Side chains on a TonB surface

A phenylalanine stands out from a strand in the C-terminal part of a Flavobacterium TonB protein, offering its flat, nonpolar ring to anything that approaches. This protein is our target, and its partner is a helical minibinder of 63 residues. All structures and binding outcomes here are computational estimates, and none has been measured.

Target sequence: MKKVLILILISLTQTIFSQKITRITDIHKDKNGKVILQDENAIYIPIDIEIKPEFLGGRVKFNHFLDDNYKKSNKRPTHQGKLFATFIIEKDGSLSDIKVLRGIGFGSEEELIRVLKLSPRWKAGKQNNKEIRTLYSLVFPIQI

Starting binder: MTLEERAAYLQSEMDKLFAIEDGMNFDENVDEDEMNRVIEIAATTYQLFQALTETEAQIAAAQ

Here is the predicted structure of the unmutated complex.
Amino acid sequence: MKKVLILILISLTQTIFSQKITRITDIHKDKNGKVILQDENAIYIPIDIEIKPEFLGGRVKFNHFLDDNYKKSNKRPTHQGKLFATFIIEKDGSLSDIKVLRGIGFGSEEELIRVLKLSPRWKAGKQNNKEIRTLYSLVFPIQI
Amino acid sequence: MTLEERAAYLQSEMDKLFAIEDGMNFDENVDEDEMNRVIEIAATTYQLFQALTETEAQIAAAQ
């Protein structure tokens, strides 16, 4: 699974788009197993970093933040569904590049993006005692 | 492959990944290995989404 997913990513990025595509940085380690930091544009996934990014108070507080701020539309919130989103947690803890990868339409995607833009700063991920950019994934269920 | 066929291919690959994620349990009892799988799948989906977005922009520019 993991090797197939990596090969798909490499093939897509190398054949069509050589520039300006944000890349997920593969984790590279030195002979001692220490993660080697890439350039300043690198984006890491939380799996292999020493200190993962964190909303203050953790995932429970983040879920409460989302629920407290998300305004349901009277047009479509009568469906159950899941929004899948990603965003970058920057070195300063701000959120950027907020994308809804799968939505349910009817303003739900725009509302989730609006709410994420209200987020307080997170604790940034760290590697080798340095803040790094990380990709965070969010599954946001919408209830009737 | 045309731009439209490429967009359809990218969407199809994303839909397969969404189906995997839909079948996963996201409660607090999910173990670390399962959570790591979700994170890797999400990273792949993010890259496919960027490629799809660029392909759609190219289709629009060709009009």
């Amino acid at each position: 699974m993991k090797k197939v997913l990596i090969l798909i990513l490499i093939s897509l990025t190398q054949t069509i788009f050589s520039q300006k595509i944000t890349r997920i940085t593969d984790i590279h380690k030195d002979k001692n197993g220490k993660v080697i930091l890439q350039d300043e544009n690198a984006i890491y996934i939380p799996i292999d970093i020493e200190i993962k990014p964190e909303f203050l108070g953790g995932r429970v507080k983040f879920n409460h933040f989302l629920d407290d701020n998300y305004k349901k539309s009277n047009k479509r919130p009568t469906h159950q569904g899941k929004l899948f989103a990603t965003f970058i947690i920057e070195k300063d803890g701000s959120l950027s590049d907020i994308k809804v990868l799968r939505g349910i339409g009817f303003g739900s995607e725009e509302e989730l993006i609006r709410v994420l833009k209200l987020s307080p700063r997170w604790k940034a991920g760290k590697q080798n005692n340095k803040e790094i950019r990380t990709l965070y994934s969010l599954v946001f269920p919408i209830q009737i | 492959m045309t731009l439209e066929e490429r967009a359809a291919y990218l969407q199809s690959e994303m839909d397969k990944l969404f189906a995997i994620e839909d079948g996963m349990n996201f409660d607090e009892n999910v173990d670390e290995d399962e959570m790591n799988r979700v994170i890797e799948i999400a990273a792949t989906t993010y890259q496919l989404f960027q490629a799809l977005t660029e392909t759609e922009a190219q289709i629009a520019a060709a009009q």

That phenylalanine is the target's Phe84. In the starting model, the binder's first helix lies against it and against target residues Leu101 and Arg102, while the second helix reaches Thr86, Lys99 and the loops around Ile24 and Ile47. Every replacement is made in the working design, meaning the best binder so far.

The first design puts histidine in place of Tyr46, a second-helix residue that touches the target's Ile24, Thr86, Lys99 and Leu135 and hydrogen-bonds to Asp97. Its predicted binding is far weaker than the working design's, and no reliable bound arrangement emerges. The starting interface may be too fragile to accept a smaller ring here, and the tyrosine stays.

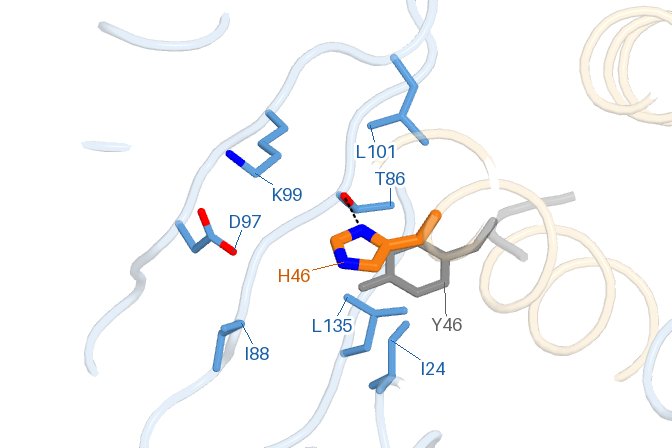
Histidine (orange, new) in place of Tyr46 (gray, old), with target residues including Thr86 and Asp97 in blue. Dashes in these pictures mark polar contacts in a single prediction; a bond that most other predictions lack is treated as absent in the text.

Next comes aspartate in place of Glu40, which rests against the target's Lys2 and Ile47 from the second helix. With this replacement, predicted binding weakens sharply, and the binder cannot be placed with confidence. The charge is the same, so aspartate's shorter reach or poorer fit in helices may be responsible. Glu40 stays.

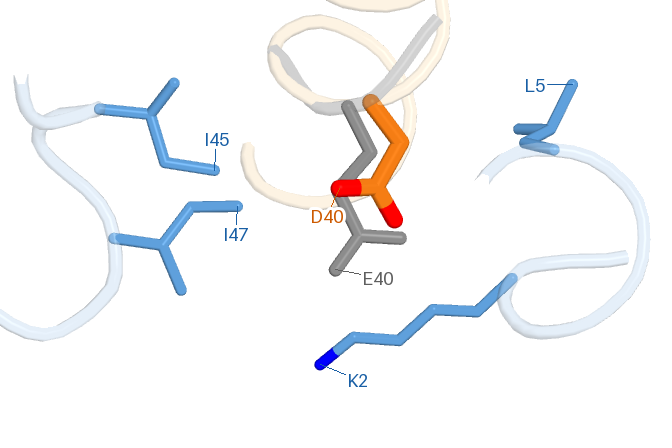
Aspartate in place of Glu40, laid onto the earlier pose near the target's Lys2 and Ile47.

Another design pairs valine in place of Phe18 with arginine in place of Asn36. On the first helix, Phe18 meets the target's Phe84, Leu101 and Arg102, while Asn36, on the second, meets Ile47. The pair is predicted to underperform the working design badly and is dropped. No dependable complex appears. Losing an aromatic ring could hurt, as could bringing a charge beside isoleucine, but the effects cannot be separated.

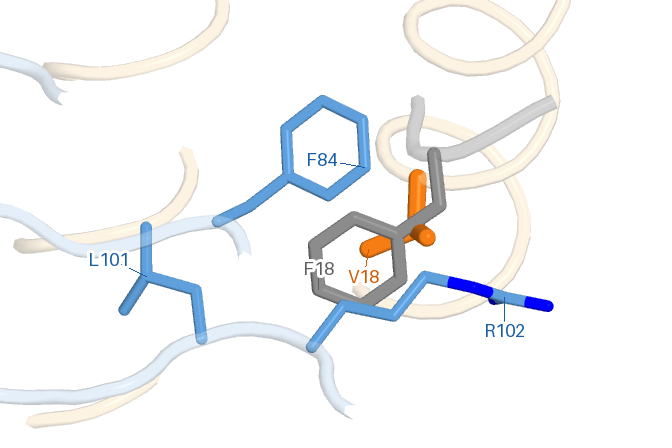
Valine in place of Phe18, with the target's Phe84, Leu101 and Arg102.

Proline in place of Ala19 changes a first-helix position with no consistent target contact. The working design is expected to remain much the better binder, so alanine stays. The variant finds no convincing position on the target. Proline cannot donate the backbone hydrogen bond a helix needs, so it probably disturbs the segment carrying the binder's Phe18 and Asp22.

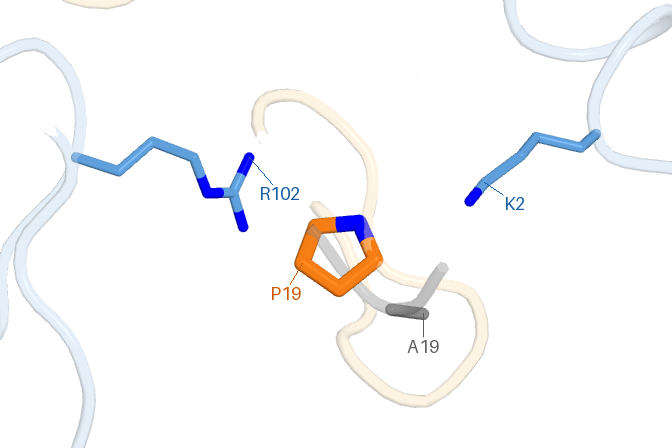
Proline in place of Ala19, with the target's Lys2 and Arg102.

Val38, on the second helix, also lacks a consistent target contact. When phenylalanine is introduced in its place, predicted binding is greatly improved. The ring lies against the target's Ser137 and Val139, the binder shifts, and its Tyr46 loses contact with the target's Lys99. The larger side chain probably covers strand surface that valine cannot reach. This becomes the working design.

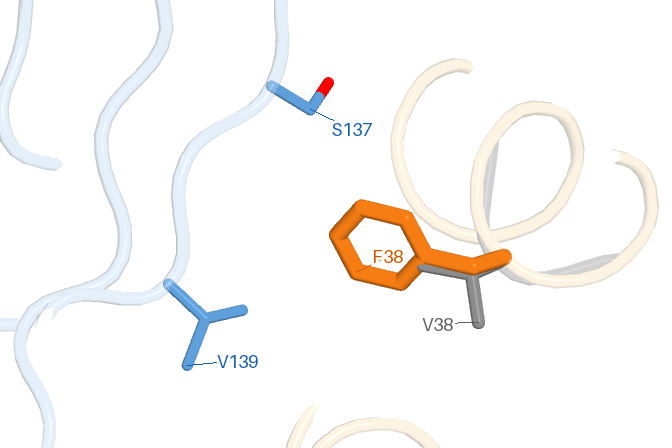
Phenylalanine in place of Val38, with the target's Ser137 and Val139.

Aspartate in place of Glu32 shortens a second-helix side chain that only grazes the target's Lys52. This variant's computed binding is on par with the working design's. Asp32 has no lasting contact, and the binder's Gln50 loses a hydrogen bond to the backbone of the target's Thr22. Neither interaction seems decisive, and Glu32 is retained.

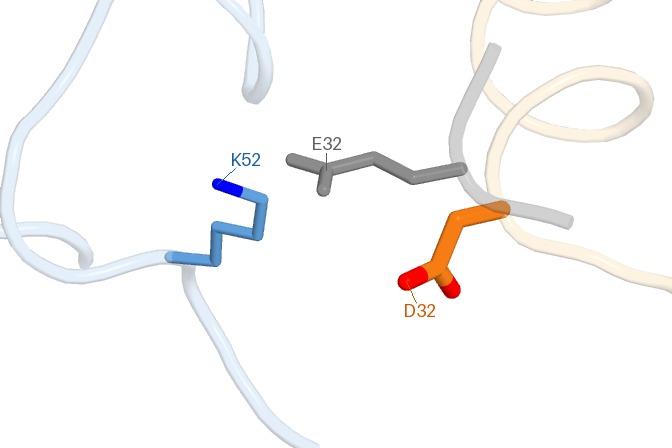
Aspartate in place of Glu32, with the target's Lys52.

Further along that helix, Ala42 just brushes the target's Ser137. With methionine in place of Ala42, predicted binding improves. Met42 settles against the target's Phe84 and Ser137. The binder's Phe38 now reaches Phe84 too, and Tyr46 regains the target's Lys99. A flexible, nonpolar chain plausibly fills space that alanine leaves empty. Met42 joins Phe38 in the working design.

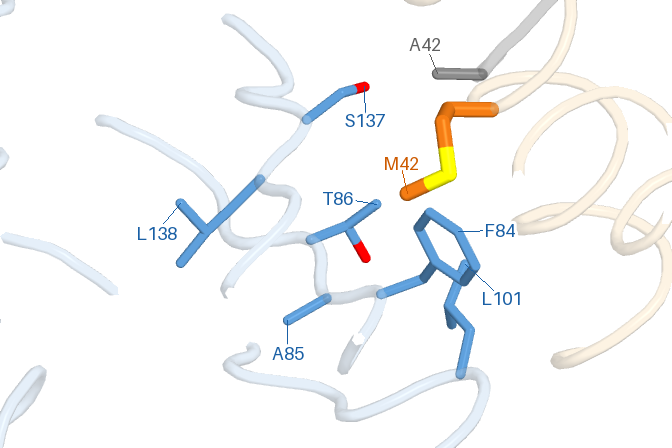
Methionine in place of Ala42, with the target's Phe84, Leu101 and Ser137.

The next design has methionine in place of Phe18, which touches the target's Phe84, Leu101 and Arg102, and asparagine in place of Gln47, which touches Ile24 from the second helix. It is predicted to fall far short of the working design and is set aside. Met18 keeps Leu101 and Arg102 but loses Phe84, while Asn47 only skims the target loop from Ile21 to Ile24. Looser packing at either site could explain the drop.

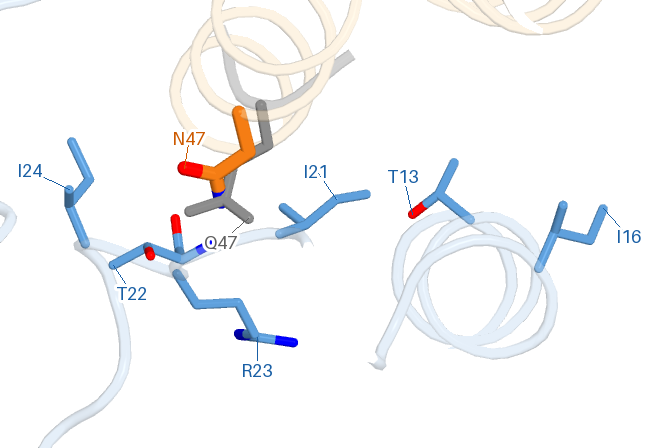
Asparagine in place of Gln47, with the target's Ile21, Thr22, Arg23 and Ile24.

Tyrosine in place of Phe49 adds a hydroxyl to a second-helix ring lying on the target's Lys99 and Leu101. If this replacement goes ahead, the working design is expected to be matched. The ring keeps both partners, suggesting that the hydroxyl adds little. Phe49 stays.

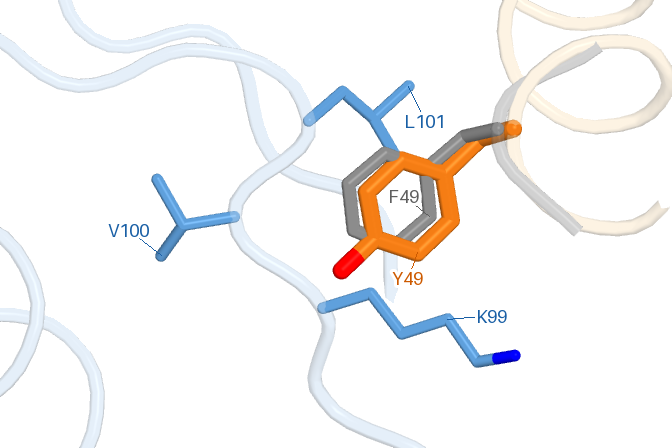
Tyrosine in place of Phe49, with the target's Lys99, Val100 and Leu101.

The binder's Glu40 now rests on the target's Ile47. When methionine takes its place, predicted binding is essentially unchanged. Met40 reaches the target's Arg23 and Ile45 as well as Ile47, while the binder's Gln50 loses contact with the target's Ile21. Touching more residues does not necessarily help, and the glutamate is kept.

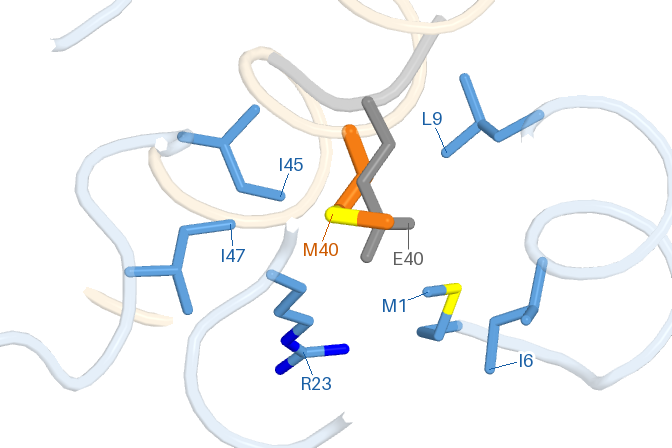
Methionine in place of Glu40, with the target's Arg23, Ile45 and Ile47.

Two neighbors change together next, with isoleucine in place of Tyr46 and phenylalanine in place of Gln47. Both original residues touch the target's Ile24, and the tyrosine also engages Thr86, Asp97, Lys99 and Leu135. Predicted binding is far weaker than the working design's, with no trustworthy bound structure. Branched isoleucine may suit the tyrosine's partly polar site poorly, or phenylalanine may crowd the target loop. Neither is carried forward.

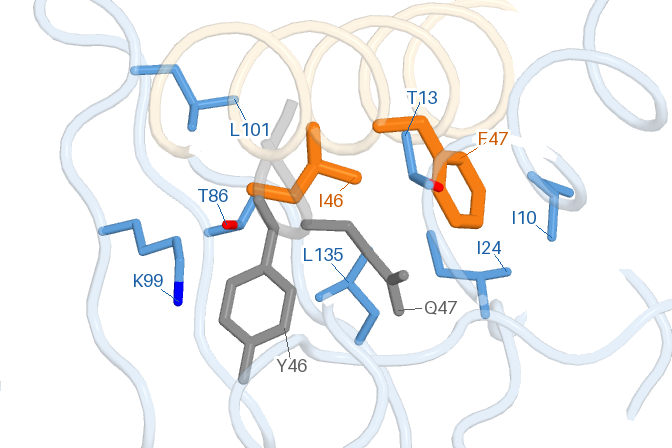
Isoleucine in place of Tyr46 and phenylalanine in place of Gln47, with the target's Ile24, Thr86 and Leu135.

On the first helix, a design combines phenylalanine in place of Met14, which lightly touches the target's Leu101, with isoleucine in place of Phe18, which covers Phe84, Leu101 and Arg102. With both, predicted binding holds steady. Ile18 retains only Arg102, but the binder's Phe14 and Met42 now lean on Leu101. That packing may make up for the lost ring. The working design is unchanged.

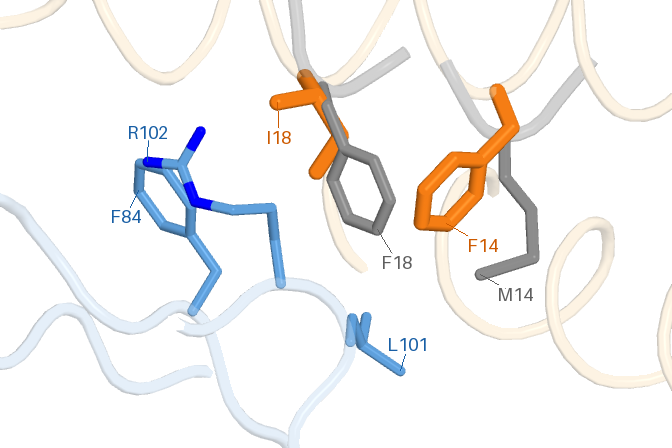
Phenylalanine in place of Met14 and isoleucine in place of Phe18, with the target's Phe84, Leu101 and Arg102.

Another pair is isoleucine in place of Phe26, a loop residue resting on the target's Val139, and leucine in place of Met35, which grazes Arg59 from the second helix. This binder is predicted to outperform the working design, and both replacements are carried forward. Ile26 still meets Val139 and Leu35 still only grazes Arg59, so the contacts explain neither the gain nor which replacement supplies it.

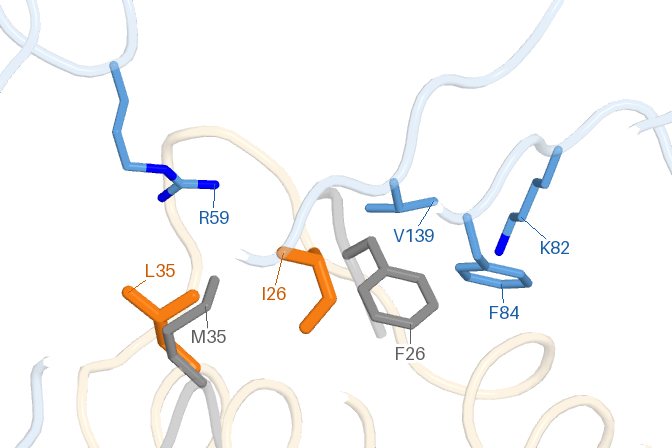
Isoleucine in place of Phe26 and leucine in place of Met35, with the target's Arg59 and Val139.

Arginine in place of Glu40 reverses the charge beside the target's Ile47. The variant is expected to match the working design. Arg40 keeps Ile47 and forms a salt bridge with the target's Asp48, while the binder's Gln50 regains target contacts at Ile21 and the Thr22 backbone. However, the binder's Glu32 loses a salt bridge to the target's Lys52, and its Ile39 leaves the target's Pro46. The gains and losses may cancel, and Glu40 remains.

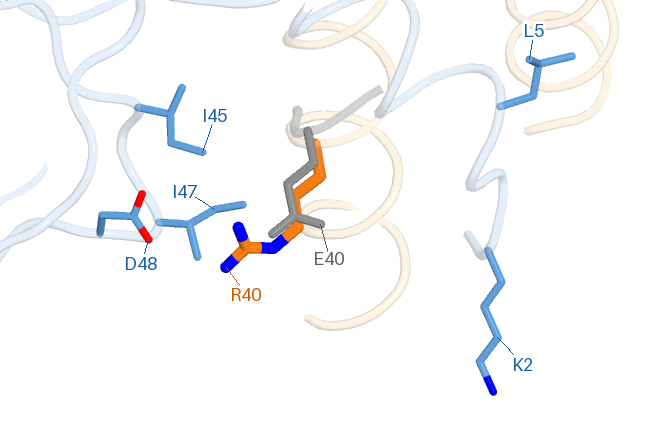
Arginine in place of Glu40, with the target's Ile47 and Asp48.

Glutamine in place of Glu40, against the target's Ile47, comes with tryptophan in place of Phe49, against Lys99 and Leu101. When both are introduced, computed binding is left about the same. Each position keeps its partners, while the binder's Tyr46 picks up the target's Leu101 and its Ile39 loses the target's Ile45. Both sites appear to accept related side chains, but neither replacement is kept.

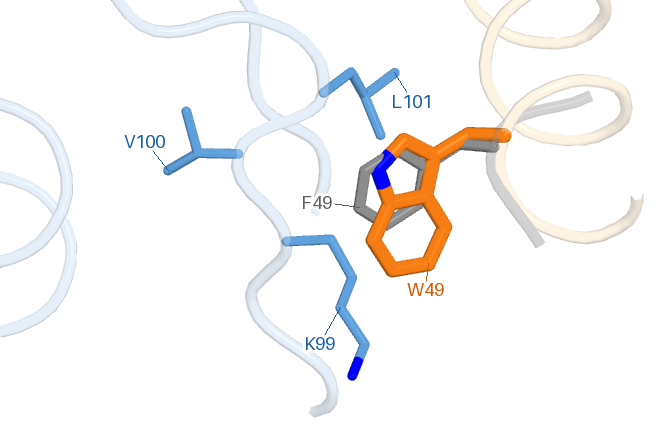
Tryptophan in place of Phe49, with the target's Lys99, Val100 and Leu101.

The next design has asparagine in place of Asp27 and phenylalanine in place of Tyr46. Asp27, in the binder's loop, makes a backbone hydrogen bond with the target's Arg59, and Tyr46 bonds to the target's Asp97 amid its usual packing. Predicted binding is far weaker than the working design's, and both are dropped. The binder shifts, neither new residue holds a stable contact, and interactions with the target's Val60, Lys52 and Ile45 disappear. Removing the tyrosine's hydroxyl may matter, but so may neutralizing the loop residue.

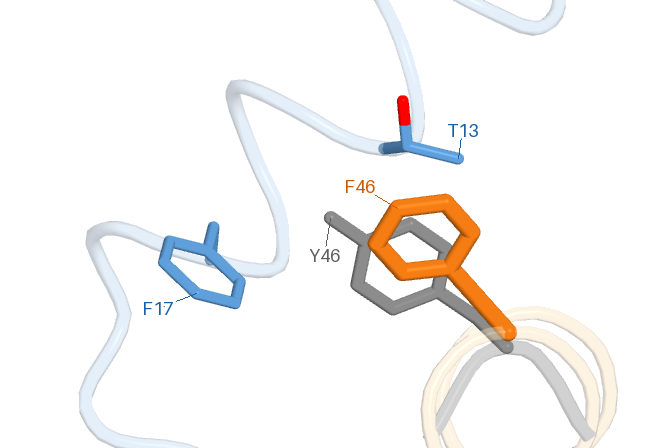
Phenylalanine in place of Tyr46, with the old binder laid onto the new pose near the target's Thr13 and Phe17.

Histidine in place of Tyr46 now returns in the current working design, where the tyrosine again touches the target's Ile24, Thr86, Lys99 and Leu135 and bonds to Asp97. With it, predicted binding holds steady. His46 keeps the same packing partners and hydrogen-bonds to Thr86 instead. The replacements adopted since the start probably give enough support for a smaller polar ring to settle here, so a replacement's cost can depend on the rest of the binder. Tyr46 stays.

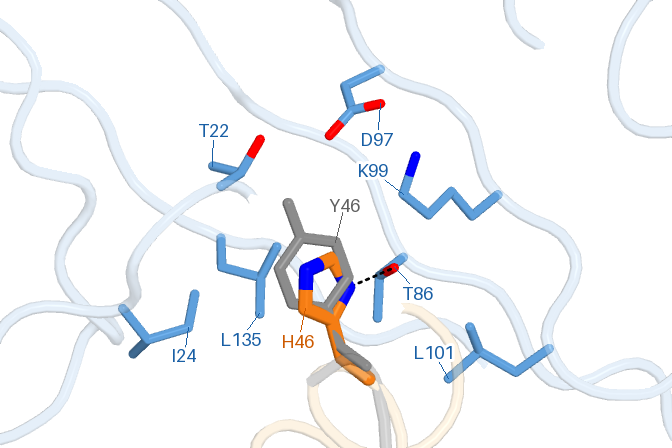
Histidine in place of Tyr46, with the target's Ile24, Thr86, Asp97 and Leu135.

Phenylalanine in place of Met42 puts a ring where methionine meets the target's Phe84 and Ser137. This binder is predicted to underperform the working design. Phe42 keeps those partners and adds Ala85, Thr86 and Leu101, but the binder moves. Its Ile26, Asp27 and Phe38 lose their respective contacts with the target's Val139, Arg59 and Phe84. The rigid ring seems to make room for itself at the expense of the wider interface, and Met42 stays.

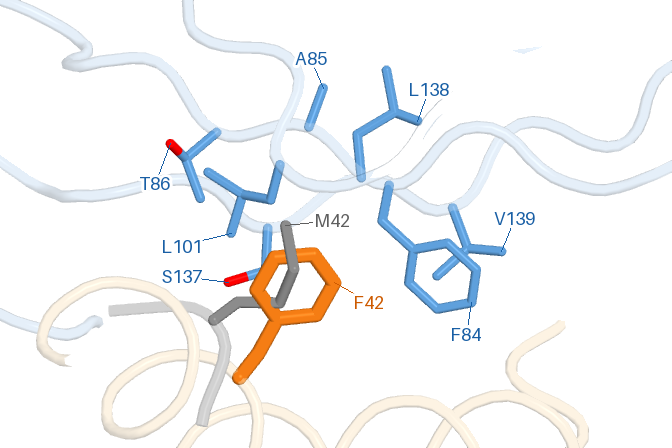
Phenylalanine in place of Met42, with the target's Phe84, Thr86, Leu101 and Ser137.

The best design of the series carries Ile26, Leu35, Phe38 and Met42. Its interface is modelled with confidence, and it is predicted to bind far better than the start.

Best binder: MTLEERAAYLQSEMDKLFAIEDGMNIDENVDEDELNRFIEIMATTYQLFQALTETEAQIAAAQ

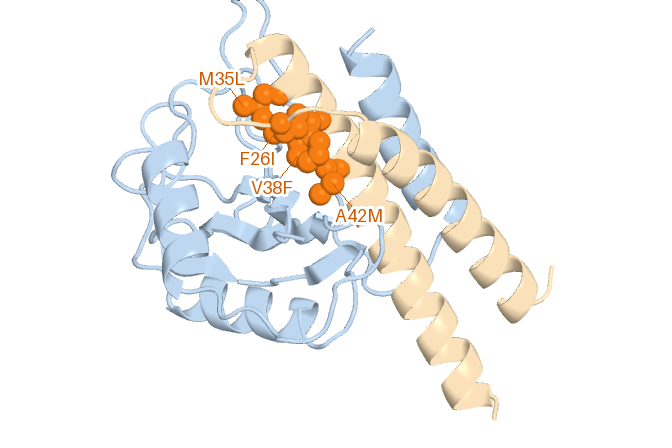
The whole final complex, with the target in pale blue, the binder in pale orange and side chains that differ from the start as orange spheres.

Against this target, the predictions favor nonpolar cover for the strand surface around Phe84, Ser137 and Val139. That means an aromatic ring at binder position 38 and a flexible methionine at 42, where alanine seems too small and phenylalanine too bulky. Isoleucine at 26 and leucine at 35 are favored as a pair. The binder's Phe18 covers the target's Phe84, Leu101 and Arg102, with its Asp22 forming a salt bridge to that arginine. The only design that gives up Phe18 without a predicted cost also adds a ring at position 14.

At binder position 46, the predictions favor a ring that can hydrogen-bond: tyrosine, or histidine once the rest of the interface supports it. Position 49 accepts each aromatic tried against the target's Lys99 and Leu101, and position 40 accepts long side chains of either charge or none. They argue against aspartate at 40, proline within the first helix, and extra bulk that gains local contacts while pulling the binder's loop off the target.